# Antibody Fv design against the trigger factor FKBP-type domain

An acidic protein surface is awkward to bind, because carboxylates shed water reluctantly and need charged or hydrogen-bonding partners once covered. The site studied here, on the FKBP-type PPIase domain of Salinispora arenicola trigger factor, combined acidic loops with largely polar strands that offered little hydrophobic surface. All structures were modeled, and every binding outcome was a prediction drawn from those models, not a measurement.

Target sequence: GDFVQIDLNATVDGEEVPGGSASNLSHEVGSKQLLPGLDEAVVGLAAGASTTFTTQLVGGDHAGRDAEVSVTVRTVKEKELP

Starting Fv: VH: QVQLQQSDAELVKPGASVKISCKASGYTDDFYFIHWVKQKPEQGLEWIGYIFIATGKTKYNEKFKGKATLTADKSSSTAYMQLNSLTSEDSAVYFCKMNKGSYWGQGTTLTVSS VL: DIVMTQSQKFMSTSLGNRVSVTCKASQNVYSYVAWFQQKPGQSPKTLIYSASNRASGVPDRFTGSGSGTDFTLTINNVQSEDLAEYFCQQTYDTPLTFGGGTKLEIK

A model of the two together, with the target as the first chain:
Amino acid sequence: GDFVQIDLNATVDGEEVPGGSASNLSHEVGSKQLLPGLDEAVVGLAAGASTTFTTQLVGGDHAGRDAEVSVTVRTVKEKELP
Amino acid sequence: QVQLQQSDAELVKPGASVKISCKASGYTDDFYFIHWVKQKPEQGLEWIGYIFIATGKTKYNEKFKGKATLTADKSSSTAYMQLNSLTSEDSAVYFCKMNKGSYWGQGTTLTVSS
Amino acid sequence: DIVMTQSQKFMSTSLGNRVSVTCKASQNVYSYVAWFQQKPGQSPKTLIYSASNRASGVPDRFTGSGSGTDFTLTINNVQSEDLAEYFCQQTYDTPLTFGGGTKLEIK
């Protein structure tokens, strides 16, 4: 439901991936739209908090391979009140 | 600024074991990898493996499985490589390298002599 | 294992010249190649990552290019401090293999 503004960093086998850094992305928690495991990783994180998760990449030069991803939550936006 | 400080040179006998350390300073995050590299003049550079500091996950070059064991102490930001059953073929300079920012340690010279 | 081949073991040049060090991968490694400089008695220093990105503090005269299997490190306006050995490394798939090195001499 809620939207988070996040920063991502991904690595494969201990090396940075070209284009694997992104900052200030808007992500709706529960949407499952960016990366497998992202929603689970950001659940309960406060603004400014970081965590790491492993995901299998679905596209790009490393499709089908595991990546270690760092995610930092910048801000949390509540869903509009009905 | 990030620095990787390796332990001092070692002179050891065949059959012994050695544990080389690599301490990272100037970096406060645990989301990084330490790679280990062997260098002999006639063989160039060989990748040994890596350890992911945040989790302790390792991956090895098959050539070094059973020879090298990679560990880390997350609280001290120190990675370790143990080399077992040493022979003269293990005499080399060993480097650690951090993936983030591509920093290299100064190298640890290992001499295995009878 | 992906084999990285640097066909020139030695290269000689003069100050101010342009040199190109080549590296060929045995299979597609996309853009996942790094270049390192190693001076005698020193640890390697990263020059280039991801085929073309200069590492922090590396002079503009060092450039990397290529993708797929053919990669080049170009040194423009060669300086006396560029006397070193240069290694490529593929960073696409483990084991993360290095080329055999190219020694650059300044005559």
């Amino acid at each position: 439901g809620d939207f988070v503004q996040i920063d991502l960093n991904a690595t494969v086998d201990g090396e940075e991936v070209p284009g694997g850094s992104a900052s200030n992305l808007s992500h709706e928690v529960g949407s499952k739209q960016l990366l497998p495991g992202l929603d689970e990783a950001v659940v309960g994180l406060a603004a400014g908090a970081s965590t790491t998760f492993t995901t299998q990449l679905v596209g790009g030069d490393h499709a089908g391979r595991d990546a270690e991803v760092s995610v930092t939550v910048r801000t949390v936006k509540e869903k509009e009140l009905p | 600024q990030v620095q990787l400080q390796q332990s001092d040179a070692e002179l050891v006998k065949p059959g012994a074991s050695v544990k080389i350390s690599c301490k990272a300073s100037g970096y406060t995050d645990d989301f990084y990898f330490i790679h280990w590299v062997k260098q002999k003049p006639e063989q160039g550079l060989e990748w040994i493996g890596y350890i992911f500091i945040a989790t302790g996950k390792t991956k090895y070059n098959e050539k070094f499985k059973g020879k090298a064991t990679l560990t880390a102490d997350k609280s001290s930001s120190t990675a370790y490589m143990q080399l077992n059953s040493l022979t003269s073929e293990d005499s080399a300079v060993y480097f650690c390298k951090m993936n983030k920012g591509s920093y290299w340690g100064q190298g640890t010279t290992l001499t295995v002599s009878s | 294992d992906i084999v990285m081949t640097q066909s020139q073991k030695f290269m000689s040049t003069s100050l101010g010249n342009r040199v190109s060090v080549t590296c060929k991968a045995s299979q597609n490694v996309y853009s996942y190649v790094a270049w390192f400089q190693q001076k005698p008695g020193q640890s390697p220093k990263t020059l280039i990552y991801s085929a073309s990105n200069r590492a922090s503090g590396v002079p503009d005269r060092f450039t990397g290019s290529g993708s797929g299997t053919d990669f080049t490190l170009t040194i423009n306006n060669v300086q006396s401090e560029d006397l070193a050995e240069y290694f490529c490394q593929q960073t696409y798939d483990t084991p993360l293999t290095f080329g055999g090195g190219t020694k650059l001499e300044i005559k």

Numbering is sequential along each chain and follows no antibody scheme. The starting heavy chain lay across the target's strands and its Asp13–Glu15 loop, while the light chain reached that loop and the one around Asp61. Each trial was built on and compared with the incumbent, the best design up to that point.

## Trial 1: heavy-chain N99A/K100Y

N99A/K100Y in CDR-H3 reduced predicted binding. Heavy-chain Asn99 had rested against target Gly14, and Lys100 had grazed target Asn9 and Glu16. The variant could not be placed reliably, so its contacts were unknown. Losing a positive charge beside an acidic loop may have contributed.

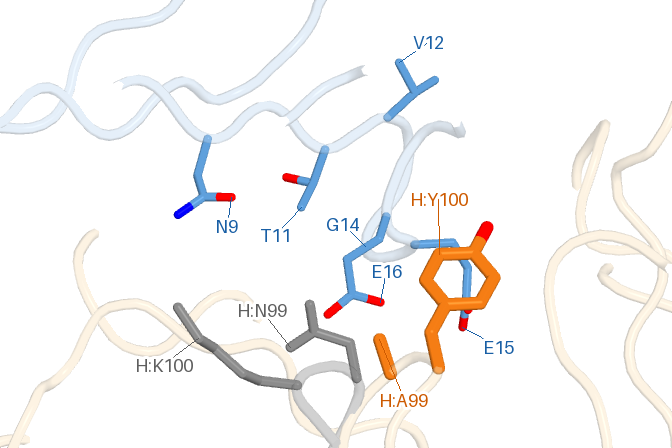
Heavy-chain N99A/K100Y overlaid on the earlier pose near target Asn9, Gly14 and Glu16, with old side chains gray, new ones orange and target residues blue. Only one of the repeated predictions is pictured each time, with dashes for its possible hydrogen bonds; only those that persist from model to model count as bonds in the text.

## Trial 2: heavy-chain Y50L, light-chain Y92V

Predicted affinity decreased sharply with Y50L/Y92V. Heavy-chain Tyr50 had packed against and hydrogen-bonded to target Asp13. Light-chain Tyr92 had lain against target His62, with hydrogen bonds to the Asp61 backbone and, through its own backbone, to Arg65. No dependable pose emerged, plausibly because shorter aliphatic side chains supplied neither ring surface nor hydroxyl.

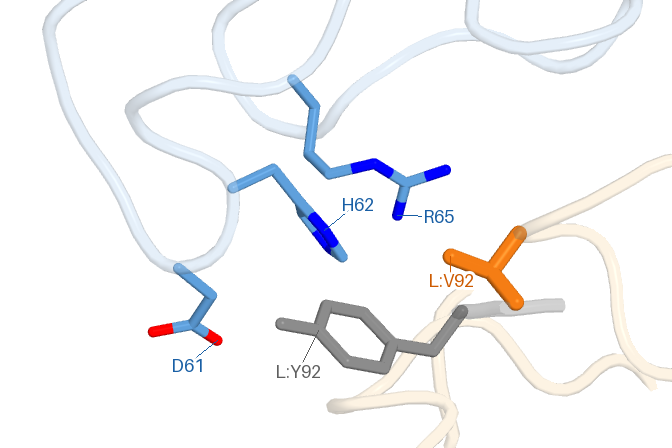
Light-chain Y92V with target Asp61, His62 and Arg65.

## Trial 3: heavy-chain F33V

F33V in CDR-H1 was predicted to be roughly neutral, and the incumbent stayed. Heavy-chain Phe33 had covered target Thr11, Gly14 and Glu68, whereas valine reached only Gly14. Heavy-chain Tyr50 also lost its hydrogen bond to target Asp13, and Phe52 its contact with target Thr52. The ring at position 33 therefore appeared dispensable.

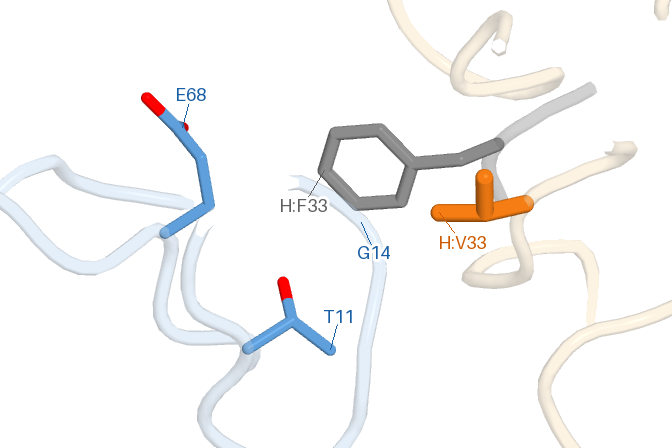
Heavy-chain F33V with target Thr11, Gly14 and Glu68.

## Trial 4: heavy-chain Y50K

Y50K in CDR-H2 was predicted to impair binding severely. Lysine might in principle have paired with target Asp13, which the tyrosine had contacted, but modeling gave no trustworthy complex. This single replacement suggested that the ring's shape mattered more here than a complementary charge.

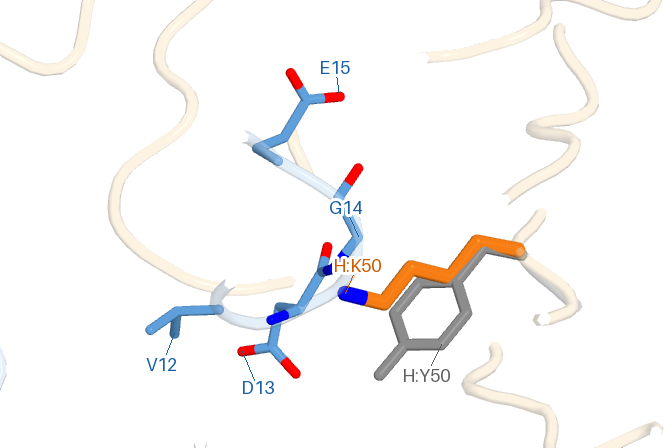
Heavy-chain Y50K overlaid on the earlier pose beside target Asp13, Gly14 and Glu15.

## Trial 5: light-chain Y30R/T91H

With Y30R/T91H, predicted binding improved, and the variant became the incumbent. Light-chain Arg30 in CDR-L1 lay against target Asp61, as tyrosine had, and His91 in CDR-L3 took over threonine's contact with target Glu15. These unchanged partners did not explain the gain. A cation and a larger hydrogen-bond donor may have suited the carboxylates better, but neither was tested alone.

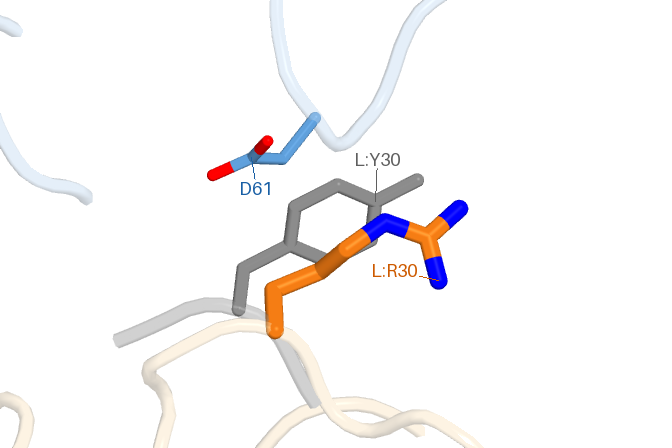
Light-chain Y30R with target Asp61.

## Trial 6: heavy-chain K57V/K97W

K57V/K97W was predicted to be strongly deleterious. Heavy-chain Lys57 in CDR-H2 had formed a salt bridge with target Glu68, and Lys97 in CDR-H3 with target Glu15. The variant's placement was uncertain. Hydrophobic side chains probably left those carboxylates uncompensated, and tryptophan may also have crowded the site.

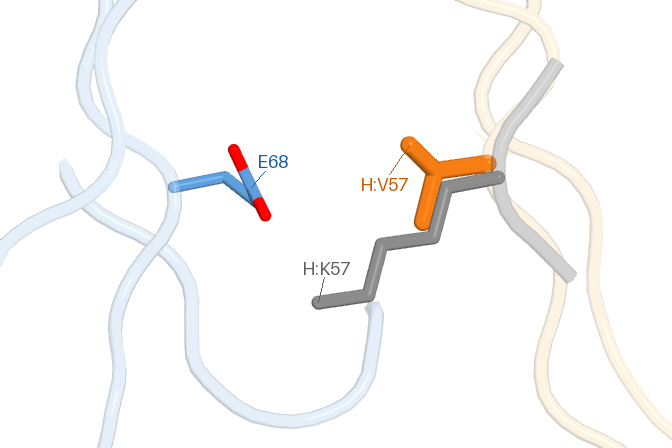
Heavy-chain K57V overlaid on the earlier pose beside target Glu68.

## Trial 7: heavy-chain F31T/N99Y

F31T/N99Y greatly decreased predicted affinity. Heavy-chain Phe31 in CDR-H1 had spread over target Asn9, Thr52, Glu68, Val69 and Ser70, while Asn99 had only skimmed Thr11, Gly14 and Glu16. No reliable pose was found. Threonine was probably too small to cover the strands, although the added bulk at position 99 could also have interfered.

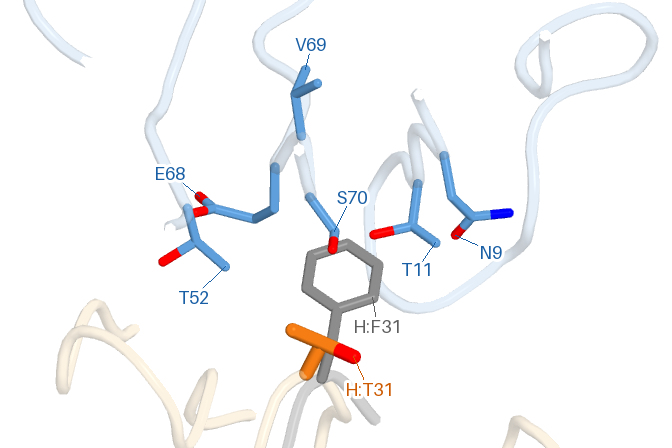
Heavy-chain F31T with target Asn9, Thr11, Thr52, Glu68, Val69 and Ser70.

## Trial 8: heavy-chain F52P/T55P

F52P/T55P in CDR-H2 reduced predicted binding substantially. Heavy-chain Phe52 had leaned on target Thr52 and Glu68, and Thr55 had no persistent partner. The model could not settle on a complex. Proline restricts the backbone and removes its amide hydrogen, so the pair may have distorted the loop.

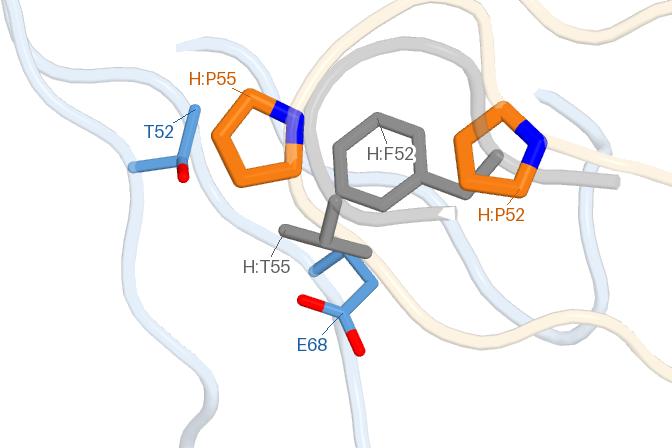
Heavy-chain F52P/T55P overlaid on the earlier pose near target Thr52 and Glu68.

## Trial 9: light-chain L96H

L96H in CDR-L3 increased predicted affinity and was carried forward. Light-chain Leu96 had sat against target Glu15, whereas histidine packed against and hydrogen-bonded to target Asp13. A polar ring probably suited this acidic loop better than a hydrocarbon.

Light-chain Arg30 also shifted from packing against target Asp61 to contacting Arg65 and hydrogen-bonding to the Asp61 and Ala63 backbones. Light-chain Tyr32 lost its contact with target Pro18 and its hydrogen bond to Asp61.

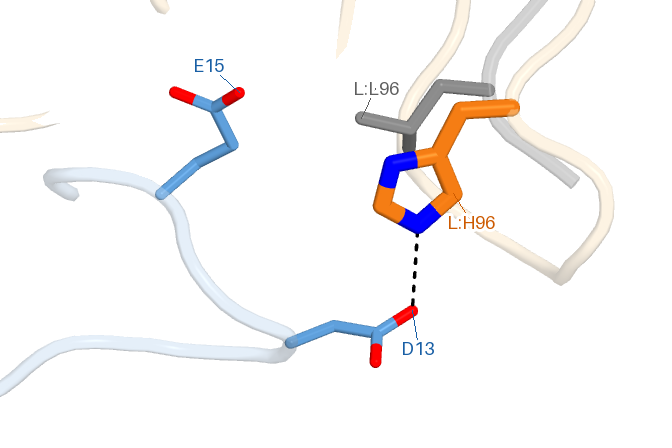
Light-chain L96H with target Asp13 and Glu15.

## Trial 10: heavy-chain K100Q, light-chain R30K

K100Q/R30K was predicted to impair binding markedly. Heavy-chain Lys100 had been at the fringe of target Asn9 and Glu16, and light-chain Arg30 had bonded to the backbone of the target's Asp61 loop. With no credible pose, the cause stayed open. Glutamine removed a charge, while lysine kept one but lacked arginine's broad array of hydrogen-bond donors.

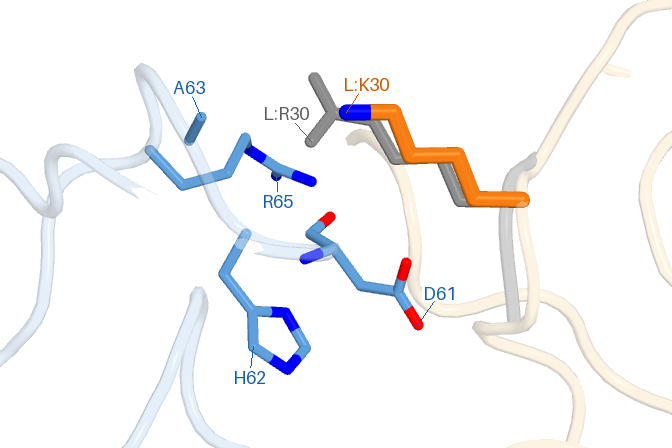
Light-chain R30K overlaid on the earlier pose beside target Asp61, His62, Ala63 and Arg65.

## Trial 11: heavy-chain Y50I, light-chain S50N

Predicted binding was reduced by Y50I/S50N. Heavy-chain Ile50 still touched target Asp13 but lacked tyrosine's hydrogen bond and its reach to Gly14, again suggesting that the ring fitted best. Light-chain Asn50 in CDR-L2 met target Pro18, as serine had. Elsewhere, light-chain Arg30 traded its backbone bonds for a salt bridge with target Asp61, and heavy-chain Phe31 lost target Thr11.

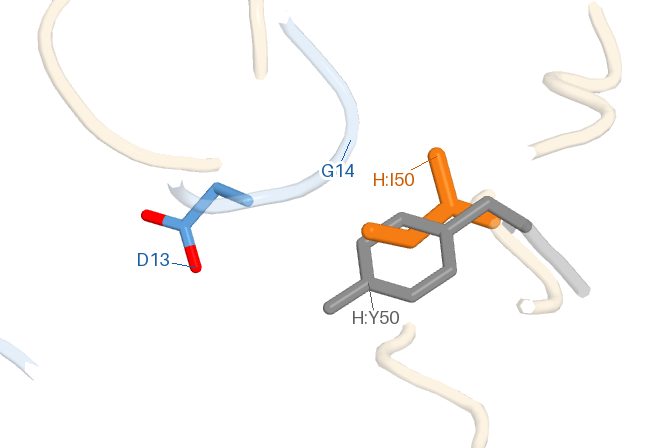
Heavy-chain Y50I with target Asp13 and Gly14.

## Trial 12: heavy-chain A54H, light-chain S50K

A54H/S50K caused a large decrease in predicted affinity. Heavy-chain His54, like alanine, only brushed target Thr52. Light-chain Lys50 kept serine's contact with target Pro18 and added Glu16, without a salt bridge. Light-chain Arg30 paired with target Asp61, but heavy-chain Phe31 lost target Asn9 and Thr11. The larger side chains may have shifted the Fv, though the local contacts did not explain so large a drop.

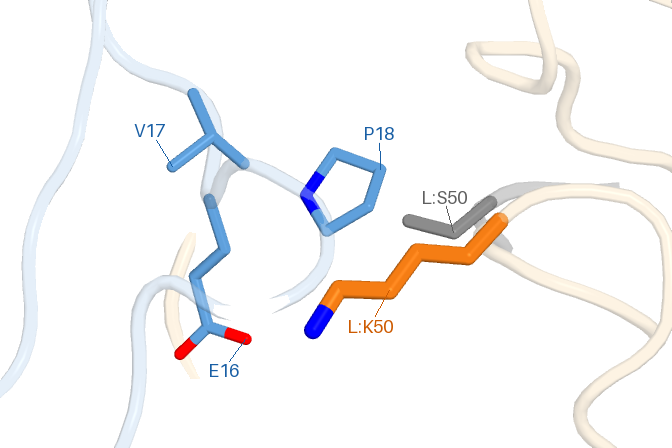
Light-chain S50K with target Glu16, Val17 and Pro18, the earlier binder overlaid on the new pose.

## Trial 13: heavy-chain F33D/F52L

F33D/F52L was predicted to be beneficial and gave a new incumbent. Heavy-chain Asp33 kept only the contact with target Gly14, giving up Thr11 and Glu68, while Leu52 retained phenylalanine's contact with Glu68. Heavy-chain Thr55 now met target Thr52, Lys57 packed against Glu68, and Lys100 formed a salt bridge with Glu16. Heavy-chain Tyr50 lost its hydrogen bond to target Asp13, and light-chain Arg30 its bonds to the target backbone.

Smaller side chains may have let the heavy chain settle closer. Aspartate was not an obvious fit for an acidic site, and its own contribution was not isolated.

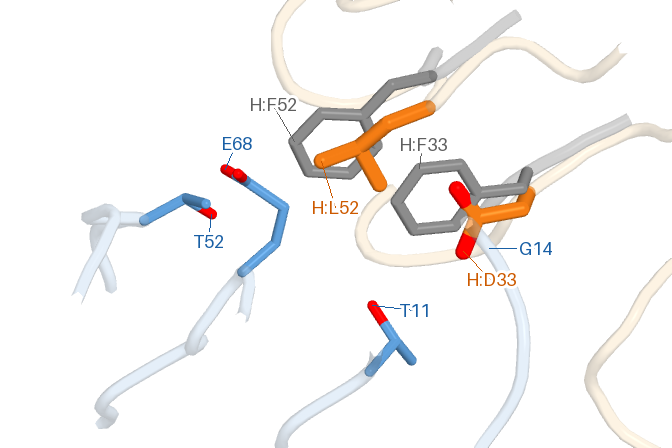
Heavy-chain F33D/F52L with target Thr11, Gly14, Thr52 and Glu68.

## Trial 14: heavy-chain F31H

F31H decreased predicted affinity. Heavy-chain Phe31 had spanned target Asn9, Thr11, Thr52, Glu68, Val69 and Ser70, but histidine kept only Glu68 and Ser70. The salt bridge from heavy-chain Lys100 to target Glu16 also disappeared. The smaller, more polar ring apparently covered the strands less well.

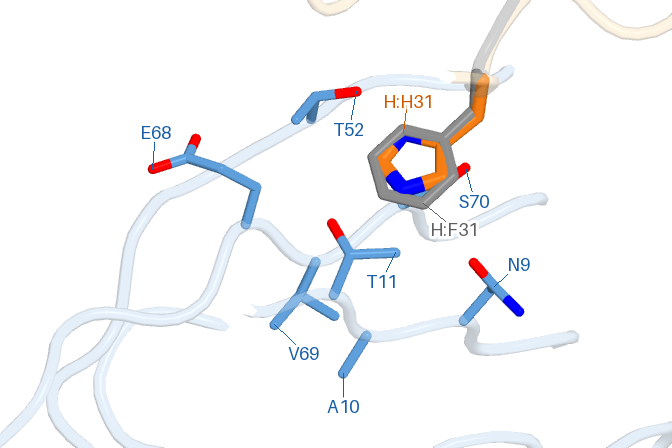
Heavy-chain F31H with target Asn9, Thr11, Thr52, Glu68, Val69 and Ser70.

## Trial 15: heavy-chain F31Y/K100N

Predicted binding was greatly reduced with F31Y/K100N, which yielded no convincing pose. Tyrosine added a hydroxyl where heavy-chain Phe31 had lain across the target's strands, and asparagine removed the charge that Lys100 had paired with target Glu16. Either could have been responsible.

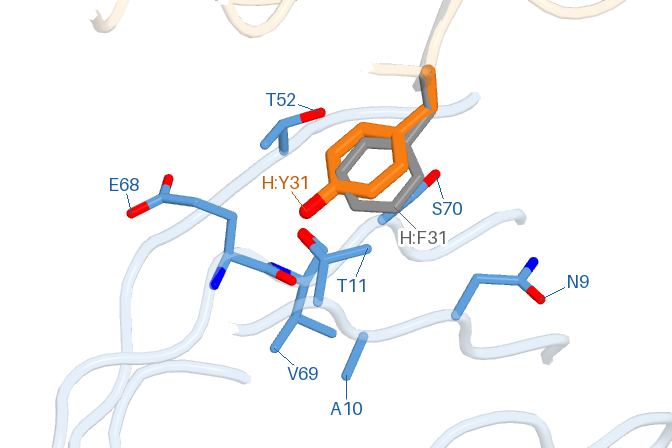
Heavy-chain F31Y overlaid on the earlier pose beside target Asn9, Thr11, Thr52, Glu68, Val69 and Ser70.

## Trial 16: heavy-chain T55V, light-chain T94Y

T55V/T94Y was predicted to be highly deleterious. Heavy-chain Thr55 had touched target Thr52, and light-chain Thr94 target Asp13. The new contacts could not be established. Valine preserved threonine's shape without its hydroxyl, while the much larger tyrosine may have crowded the target's Asp13 loop.

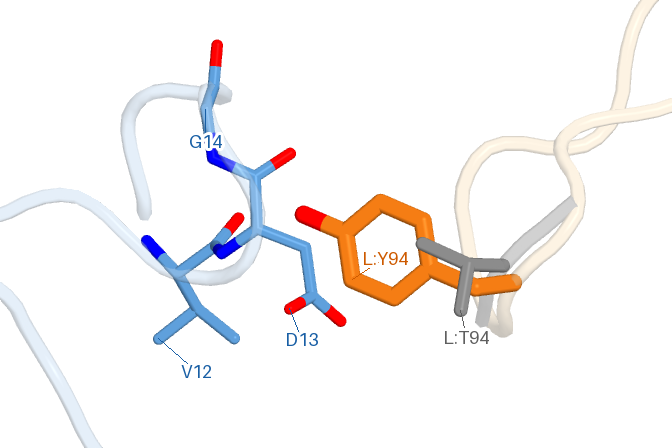
Light-chain T94Y overlaid on the earlier pose beside target Val12, Asp13 and Gly14.

## Trial 17: light-chain Y92D/T94L

Y92D/T94L in CDR-L3 was predicted to impair binding. Light-chain Asp92 kept the backbone hydrogen bond to target Arg65, which needs no particular side chain, but lost tyrosine's contacts with Asp61 and His62. Light-chain Leu94 stayed against target Asp13, while His96 shifted its packing from Asp13 to Glu15. Losing the ring and placing an acid near target Asp61 were plausible causes.

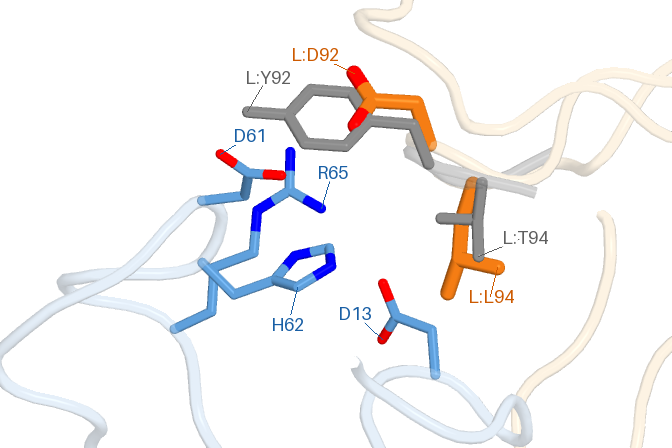
Light-chain Y92D/T94L with target Asp13, Asp61, His62 and Arg65.

## Trial 18: heavy-chain Y50M, light-chain D93E

Y50M/D93E reduced predicted binding. Heavy-chain Met50 kept tyrosine's contact with target Asp13 but not Gly14. Light-chain Asp93 had formed a salt bridge with target Arg65 despite lying near the like-charged Asp13, whereas glutamate hardly reached either. Heavy-chain His35 lost its hydrogen bonds to target Gly14 and Glu15. New bonds to Glu15 from heavy-chain Asn99 and light-chain His91 apparently did not compensate.

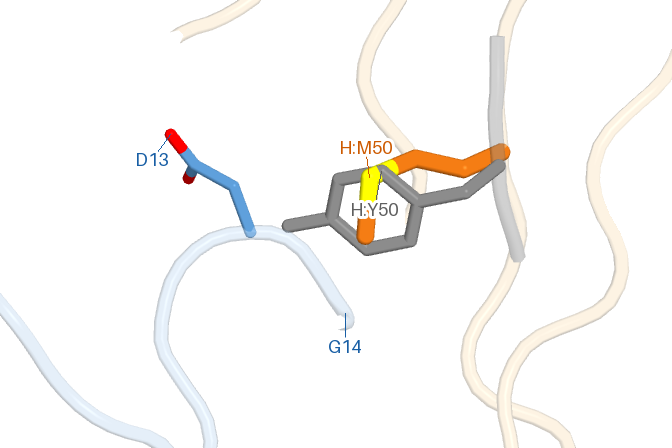
Heavy-chain Y50M with target Asp13 and Gly14.

## The final design

The best design came from trial 13 and carried heavy-chain F33D/F52L and light-chain Y30R/T91H/L96H. Its predicted binding was greatly improved over the start, although the modeled interface was only moderately certain.

Final Fv: VH: QVQLQQSDAELVKPGASVKISCKASGYTDDFYDIHWVKQKPEQGLEWIGYILIATGKTKYNEKFKGKATLTADKSSSTAYMQLNSLTSEDSAVYFCKMNKGSYWGQGTTLTVSS VL: DIVMTQSQKFMSTSLGNRVSVTCKASQNVRSYVAWFQQKPGQSPKTLIYSASNRASGVPDRFTGSGSGTDFTLTINNVQSEDLAEYFCQQHYDTPHTFGGGTKLEIK

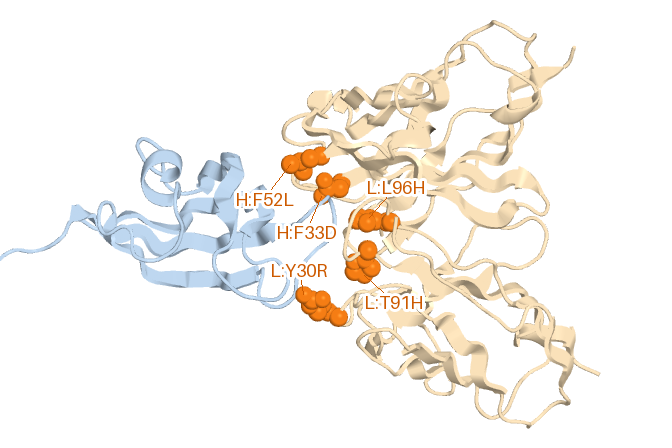
The final complex, with the target pale blue, the binder pale orange and side chains that differ from the start as orange spheres.

## What the target asks of a binder

The predictions favored phenylalanine at heavy-chain 31 over the target's strands, tyrosine at heavy-chain 50 against target Asp13 and Gly14, and tyrosine at light-chain 92 against target Asp61 and His62. At heavy-chain 50 the ring seemed more important than its hydrogen bond. Heavy-chain 33 and 52 accepted smaller side chains.

The target's carboxylates were best met by cations and polar rings. Heavy-chain Lys57, Lys59, Lys97 and Lys100 paired with target Glu68, Asp13, Glu15 and Glu16, respectively, and light-chain Arg30 with Asp61. Heavy-chain His35 and light-chain His91 and His96 lined the Asp13–Glu15 loop, with L96H the only predicted gain traced to a single replacement. Light-chain Asp93 supplied the counter-charge for target Arg65.

The predictions disfavored replacing the rings at heavy-chain 31 and 50. On the less certain evidence of paired replacements, they also disfavored losing light-chain Tyr92, neutralizing the interface lysines, putting prolines in CDR-H2, and enlarging light-chain 50 or 94. Added positive charge was not enough in itself, and appeared useful only where the side chain also fitted.